User: The target is the putative HTH-type transcriptional regulator YybR, from bacteria.

Target sequence: MDDNLSLFGKCPVTTAQKVISGKWAIVIFYNLYSGTKRFGELQKLIPGITQAMLTSQLRSLEGYGLINRVVYPEVPPKVEYSLTEIGNKFIPVLKSLENWGSEYISYIKSEKK

Starting binder sequence: SDDDPAFRTPREYLRAVLEGYRRLKRRLRRASGEEARRLRAKLAEGIRNFRSNLRAQWRAHFGTDAGMEAFLAAQ

Model: Every structure and outcome here is computed, and none has been measured.

User: What happens with arginine in place of the binder's Glu12?

Model: Predicted affinity falls sharply, and the parent sequence stays. Glu12, in the first helix, forms a salt bridge with the target's Arg69. The candidate has no reliable bound structure, probably because the replacement turns that attraction into repulsion between positive charges.

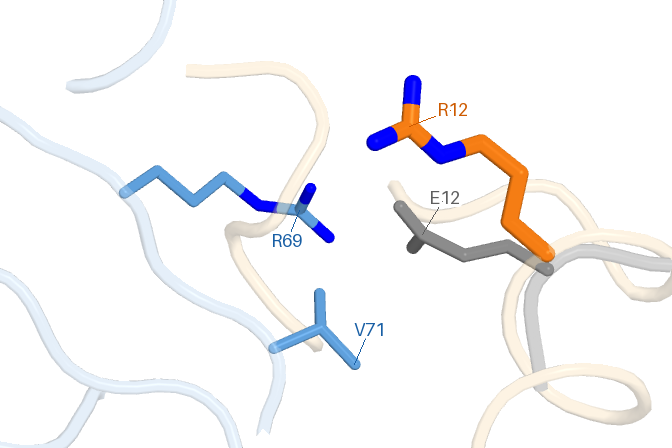
Arginine in place of Glu12, overlaid on the parent's pose, with the old side chain gray, the new one orange and target residues Arg69 and Val71 blue. These views use one predicted model apiece and draw its polar contacts as dashes; the discussion ignores those that don't recur across predictions.

User: How about glycine in place of Ala6, with serine in place of Val17?

Model: This is a better predicted binder and becomes the parent sequence. Gly6, in the opening loop, gives up alanine's packing against the target's Phe39 and Val79 but keeps the backbone hydrogen bond to its Arg69. Ser17, in the first helix, rests on the target's Pro77 as valine did. Glycine's flexibility may help the loop settle, though neither replacement can be credited alone.

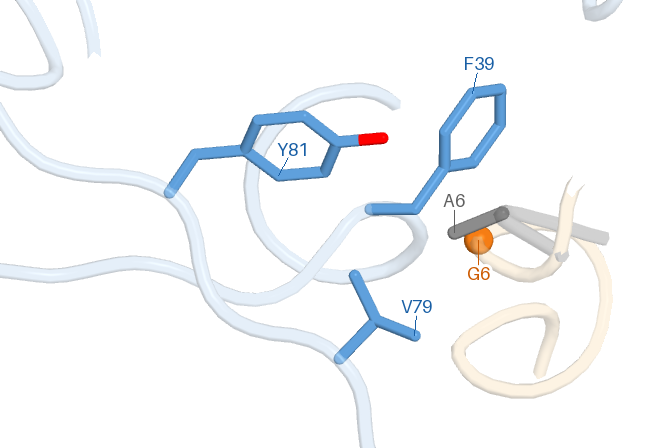
Glycine in place of Ala6, with target residues Phe39, Val79 and Tyr81.

User: And glutamine in place of Arg8, with valine in place of Glu19?

Model: The pair is predicted to bind worse and is dropped. In the loop, Gln8 still lies against the target's Arg69 and avoids arginine's like-charge encounters with Arg59 and Arg69, but it loses the salt bridge to Glu62. Val19, in the first helix, keeps the contact with the target's Pro73. The bridge may be worth more than the repulsion costs, although valine could also contribute.

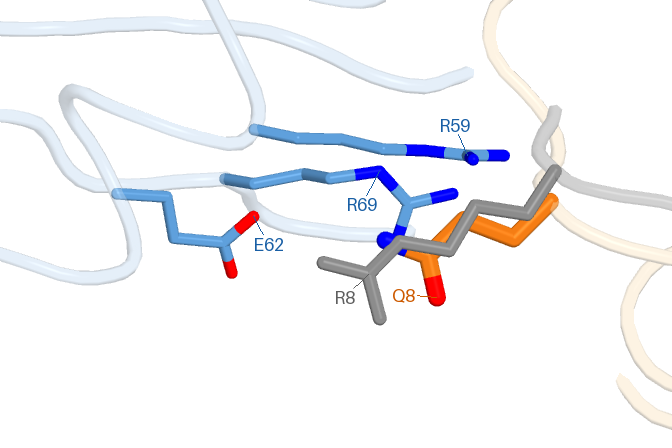
Glutamine in place of Arg8, with target residues Arg59, Glu62 and Arg69.

User: What about glutamate in place of Asp3 and arginine in place of Glu19?

Model: Predicted affinity is about the same, so the parent sequence stands. Loop position 3 has no lasting target contact with either acid. Arg19 touches the target's Pro73 as glutamate did, suggesting that this contact depends on the side chain's carbon stem more than its charge.

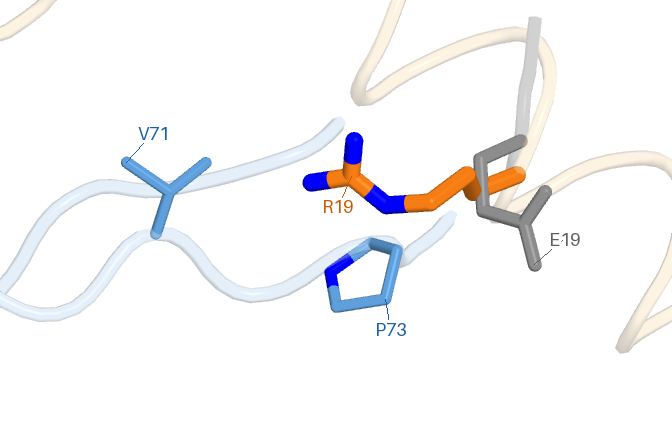
Arginine in place of Glu19, with target residues Val71 and Pro73.

User: Suppose we put alanine in place of Gly6 and aspartate in place of Thr9?

Model: Predicted affinity falls, and neither is kept. Ala6 regains its packing against the target's Phe39 and Val79 and retains the hydrogen bond to Arg69, while loop position 9 makes no stable contact before or after. The contacts don't explain the loss. It fits a preference for glycine at position 6, but aspartate might instead be disturbing the loop.

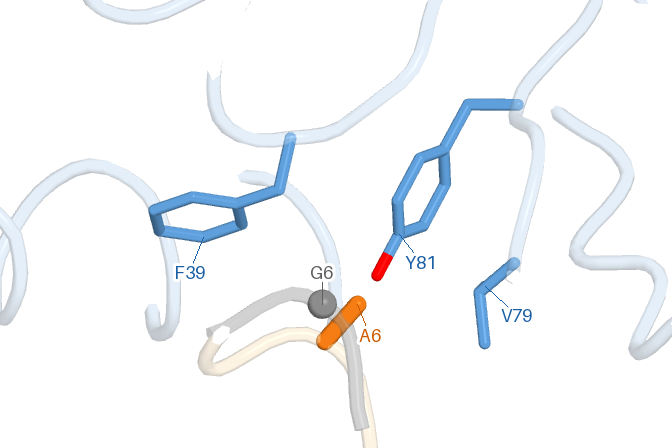
Alanine in place of Gly6, with target residues Phe39, Val79 and Tyr81.

User: What does leucine in place of Ala60 do?

Model: It is predicted to bind better, and this candidate becomes the parent sequence. Position 60, in the second helix, only grazes the target's Gln51 with either residue. Elsewhere, the binder's Glu12 gains packing against the target's Val71. The benefit may therefore be indirect, with the larger hydrophobic side chain adjusting how the binder sits.

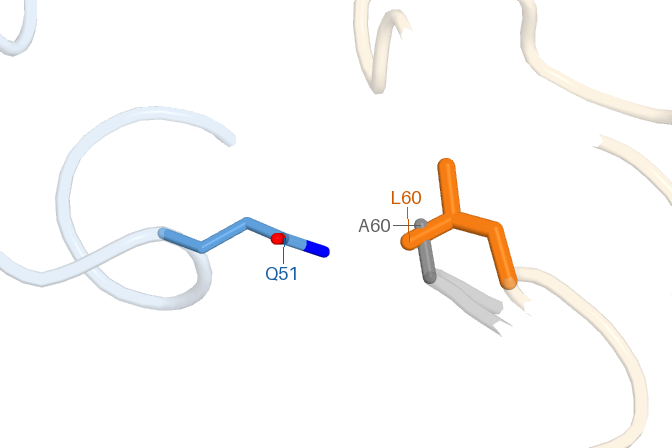
Leucine in place of Ala60, with target residue Gln51.

User: And phenylalanine in place of Tyr21?

Model: Predicted affinity hardly moves, and Tyr21 stays. Both rings lie against the target's Val75 from the first helix. That neighbor is nonpolar, so the hydroxyl appears dispensable.

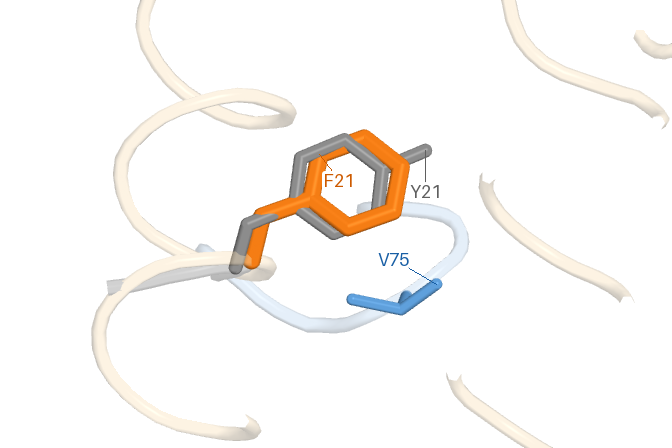
Phenylalanine in place of Tyr21, with target residue Val75.

User: How does tryptophan in place of Arg8 fare, with phenylalanine in place of Lys42?

Model: That makes a far poorer predicted binder, and it is discarded. No dependable pose emerges. Tryptophan cannot reproduce Arg8's salt bridge with the target's Glu62, and its bulk may crowd the area around Arg69. Lys42, in the second helix, only brushes the target's Val75 in the parent sequence, but its replacement could share the blame.

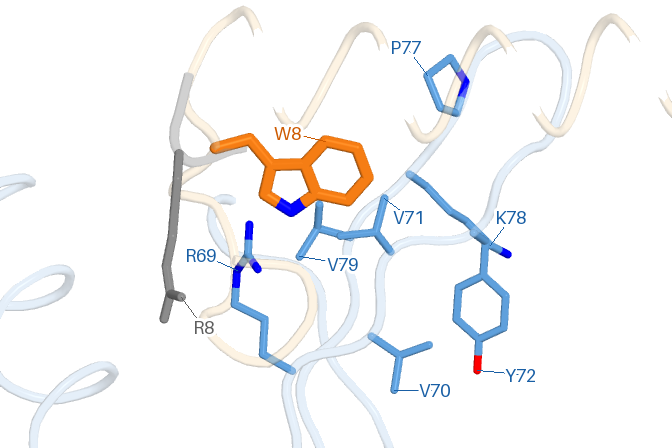
Tryptophan in place of Arg8, overlaid on the parent's pose, with target residues including Arg69, Val71 and Val79.

User: What about serine in place of Gly6 and arginine in place of Tyr21?

Model: Predicted affinity drops steeply, so the parent sequence is retained. The binder shifts on the target. Ser6 loses the backbone hydrogen bond to the target's Arg69 and merely skims its Lys44, while Arg21 no longer holds against its Val75. The binder's Glu12 also leaves the target's Val71. Either a less flexible loop or a charge where a nonpolar contact was could cause the shift.

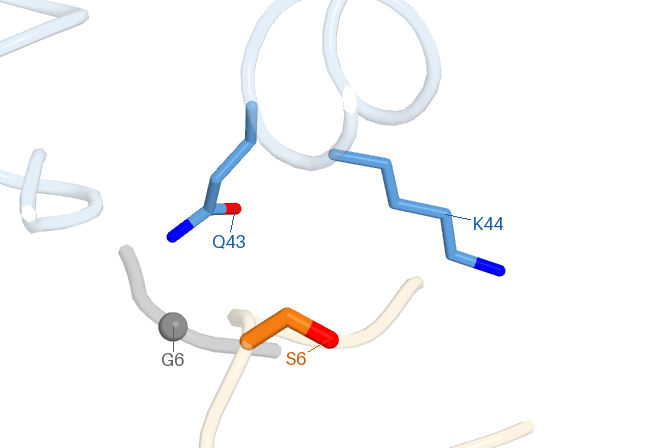
Serine in place of Gly6, with the old binder overlaid on the new pose and target residues Gln43 and Lys44.

User: And arginine in place of Lys25?

Model: It is predicted to bind about equally well and is not adopted. This first-helix position keeps its positive charge and has no persistent contact with the target either way.

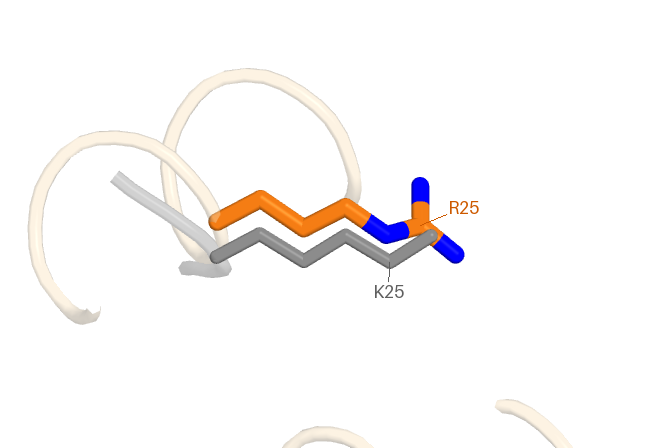
Arginine in place of Lys25, with no target residue near enough to draw.

User: What comes of phenylalanine in place of Tyr13, with valine in place of Leu24?

Model: Predicted affinity holds roughly level, and the parent sequence remains. In the first helix, Phe13 keeps tyrosine's contact with the target's Pro77, consistent with the way aromatic rings stack on proline. Val24 still meets the target's Val75, which the binder's Lys42 now packs against too.

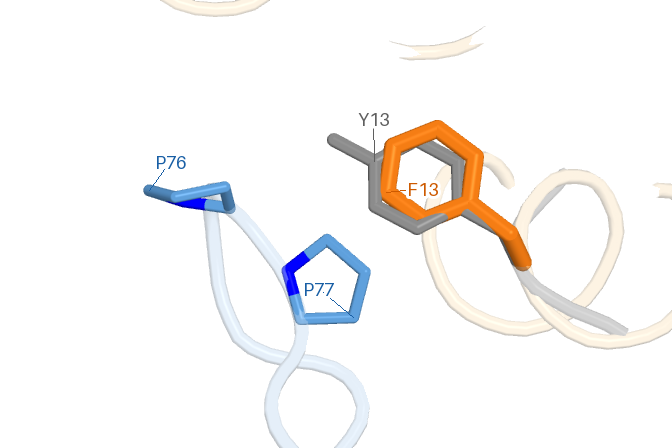
Phenylalanine in place of Tyr13, with target residues Pro76 and Pro77.

User: What about valine in place of Leu24 alone?

Model: Predicted affinity is again essentially unchanged, so Leu24 stays. The smaller hydrophobic residue preserves the contact with the target's Val75, and the binder's Lys42 again joins in. This suggests that phenylalanine at position 13 is close to neutral as well.

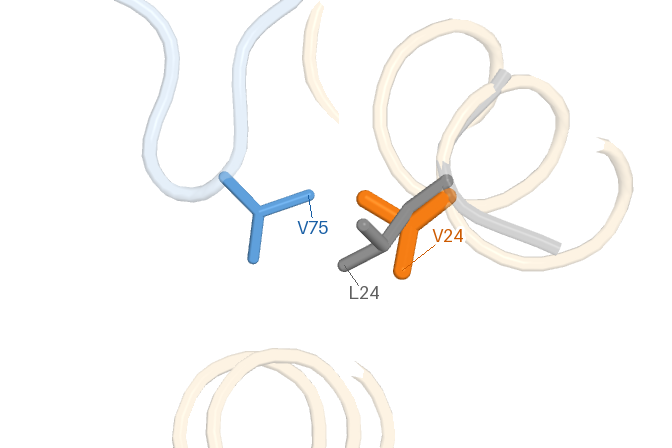
Valine in place of Leu24, with target residue Val75.

User: And arginine in place of Gly6?

Model: The candidate is predicted to bind much worse and is set aside. It has no trustworthy bound structure. Gly6 brings the binder's backbone within hydrogen-bonding reach of the target's Arg69. A long, positive side chain probably finds little room by the target's Phe39 and Val79, and may also be repelled by Arg69.

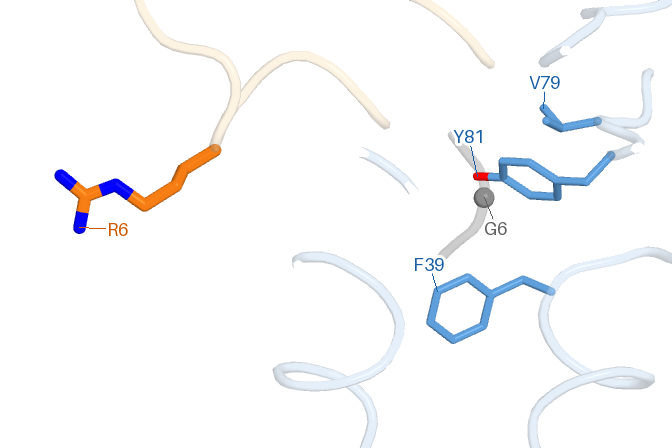
Arginine in place of Gly6, overlaid on the parent's pose, with target residues Phe39, Val79 and Tyr81.

User: How about histidine in place of Ala16, with aspartate in place of Asn53?

Model: Predicted affinity falls a long way, and both are dropped. Ala16, in the first helix, sits against the target's Pro77, whereas histidine hardly reaches it in a shifted pose. Position 53, in the second helix, trades a faint contact with the target's Pro76 for faint ones with Arg38 and Pro77. The binder's Glu12 loses its packing on the target's Val71. Histidine may be too bulky here, though aspartate's effect cannot be separated out.

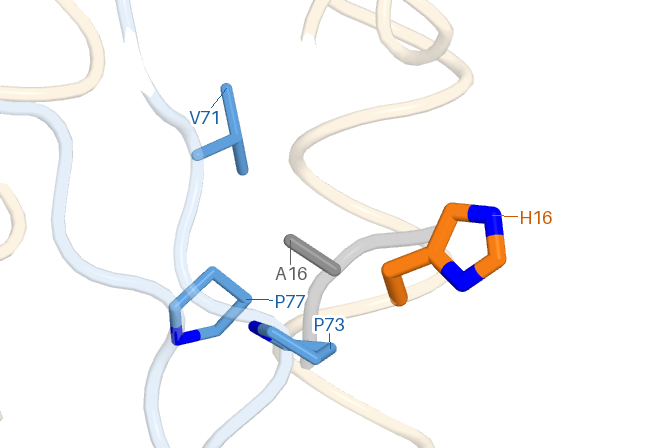
Histidine in place of Ala16, with target residues Val71, Pro73 and Pro77.

User: What happens with tyrosine in place of Glu19 and asparagine in place of Leu24?

Model: The result is a much poorer predicted binder, leaving the parent sequence as it is. Tyr19 keeps the contact with the target's Pro73, but the binder's Arg23 loses it. Asn24 scarcely meets the target's Val75, although the binder's Lys42 gains packing there. Since valine is tolerated at position 24, asparagine's polarity is a plausible cause, but tyrosine may contribute by displacing Arg23.

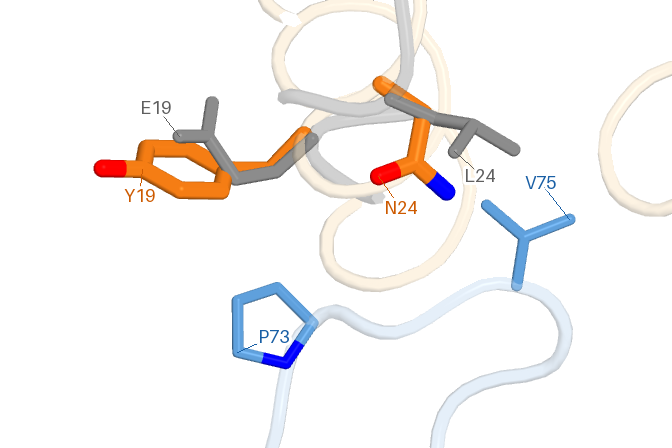
Tyrosine in place of Glu19 and asparagine in place of Leu24, with target residues Pro73 and Val75.

User: And lysine in place of Tyr13?

Model: Predicted affinity falls heavily, so Tyr13 is kept. No credible pose is found. Tyrosine and phenylalanine both offer the target's Pro77 a flat ring, which a flexible, charged lysine probably cannot imitate.

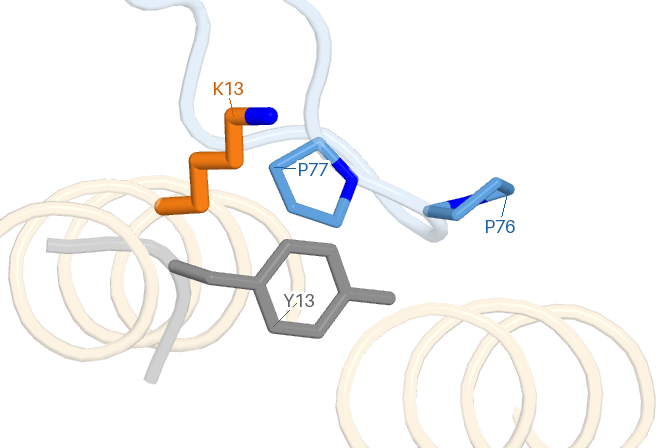
Lysine in place of Tyr13, overlaid on the parent's pose, with target residues Pro76 and Pro77.

User: Which design is best overall, and what does this target want?

Model: The best carries glycine in place of Ala6, serine in place of Val17 and leucine in place of Ala60. It is a far better predicted binder than the starting design, with a confidently modelled interface.

Final sequence: SDDDPGFRTPREYLRASLEGYRRLKRRLRRASGEEARRLRAKLAEGIRNFRSNLRAQWRLHFGTDAGMEAFLAAQ

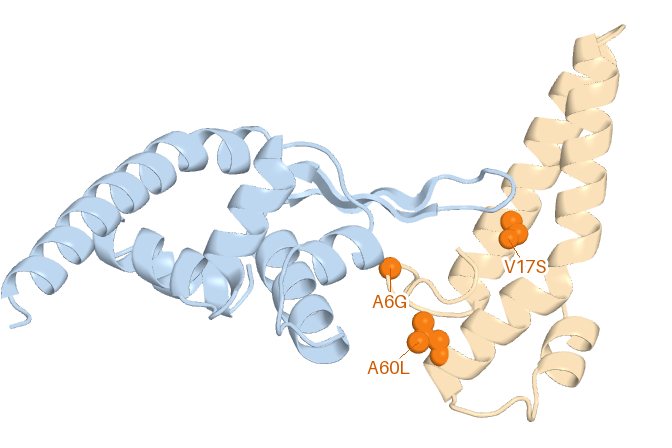
The whole final complex, with the target pale blue, the binder pale orange and the side chains that differ from the start as orange spheres.

The predictions favor a binder whose opening loop and first helix carry the interface. Around the target's Arg69, they favor glycine at position 6 for a close backbone hydrogen bond, an acid at 12 for a salt bridge, and arginine at 8 to reach the target's Glu62. In the final model, the binder's Asp4 also pairs with the target's Arg38, Pro5 meets Phe39 and Gln51, and Phe7 covers Pro77, Lys78 and Val79, though those binder positions are never varied.

Against the target's Pro77, the predictions favor an aromatic ring at position 13 and small residues at 16 and 17. Its Pro73 takes a backbone hydrogen bond from the binder's Gly20 and packing from positions 19 and 23, with either charge apparently acceptable at 19. Its Val75 suits a ring at 21 and a hydrophobic side chain at 24. Leucine at 60 is favored despite little direct contact.

The clearest things to avoid are arginine at 6 or 12 and lysine at 13. Paired replacements also argue, less firmly, against removing Arg8, adding bulk at 16, or placing a charge at 21 or a polar residue at 24.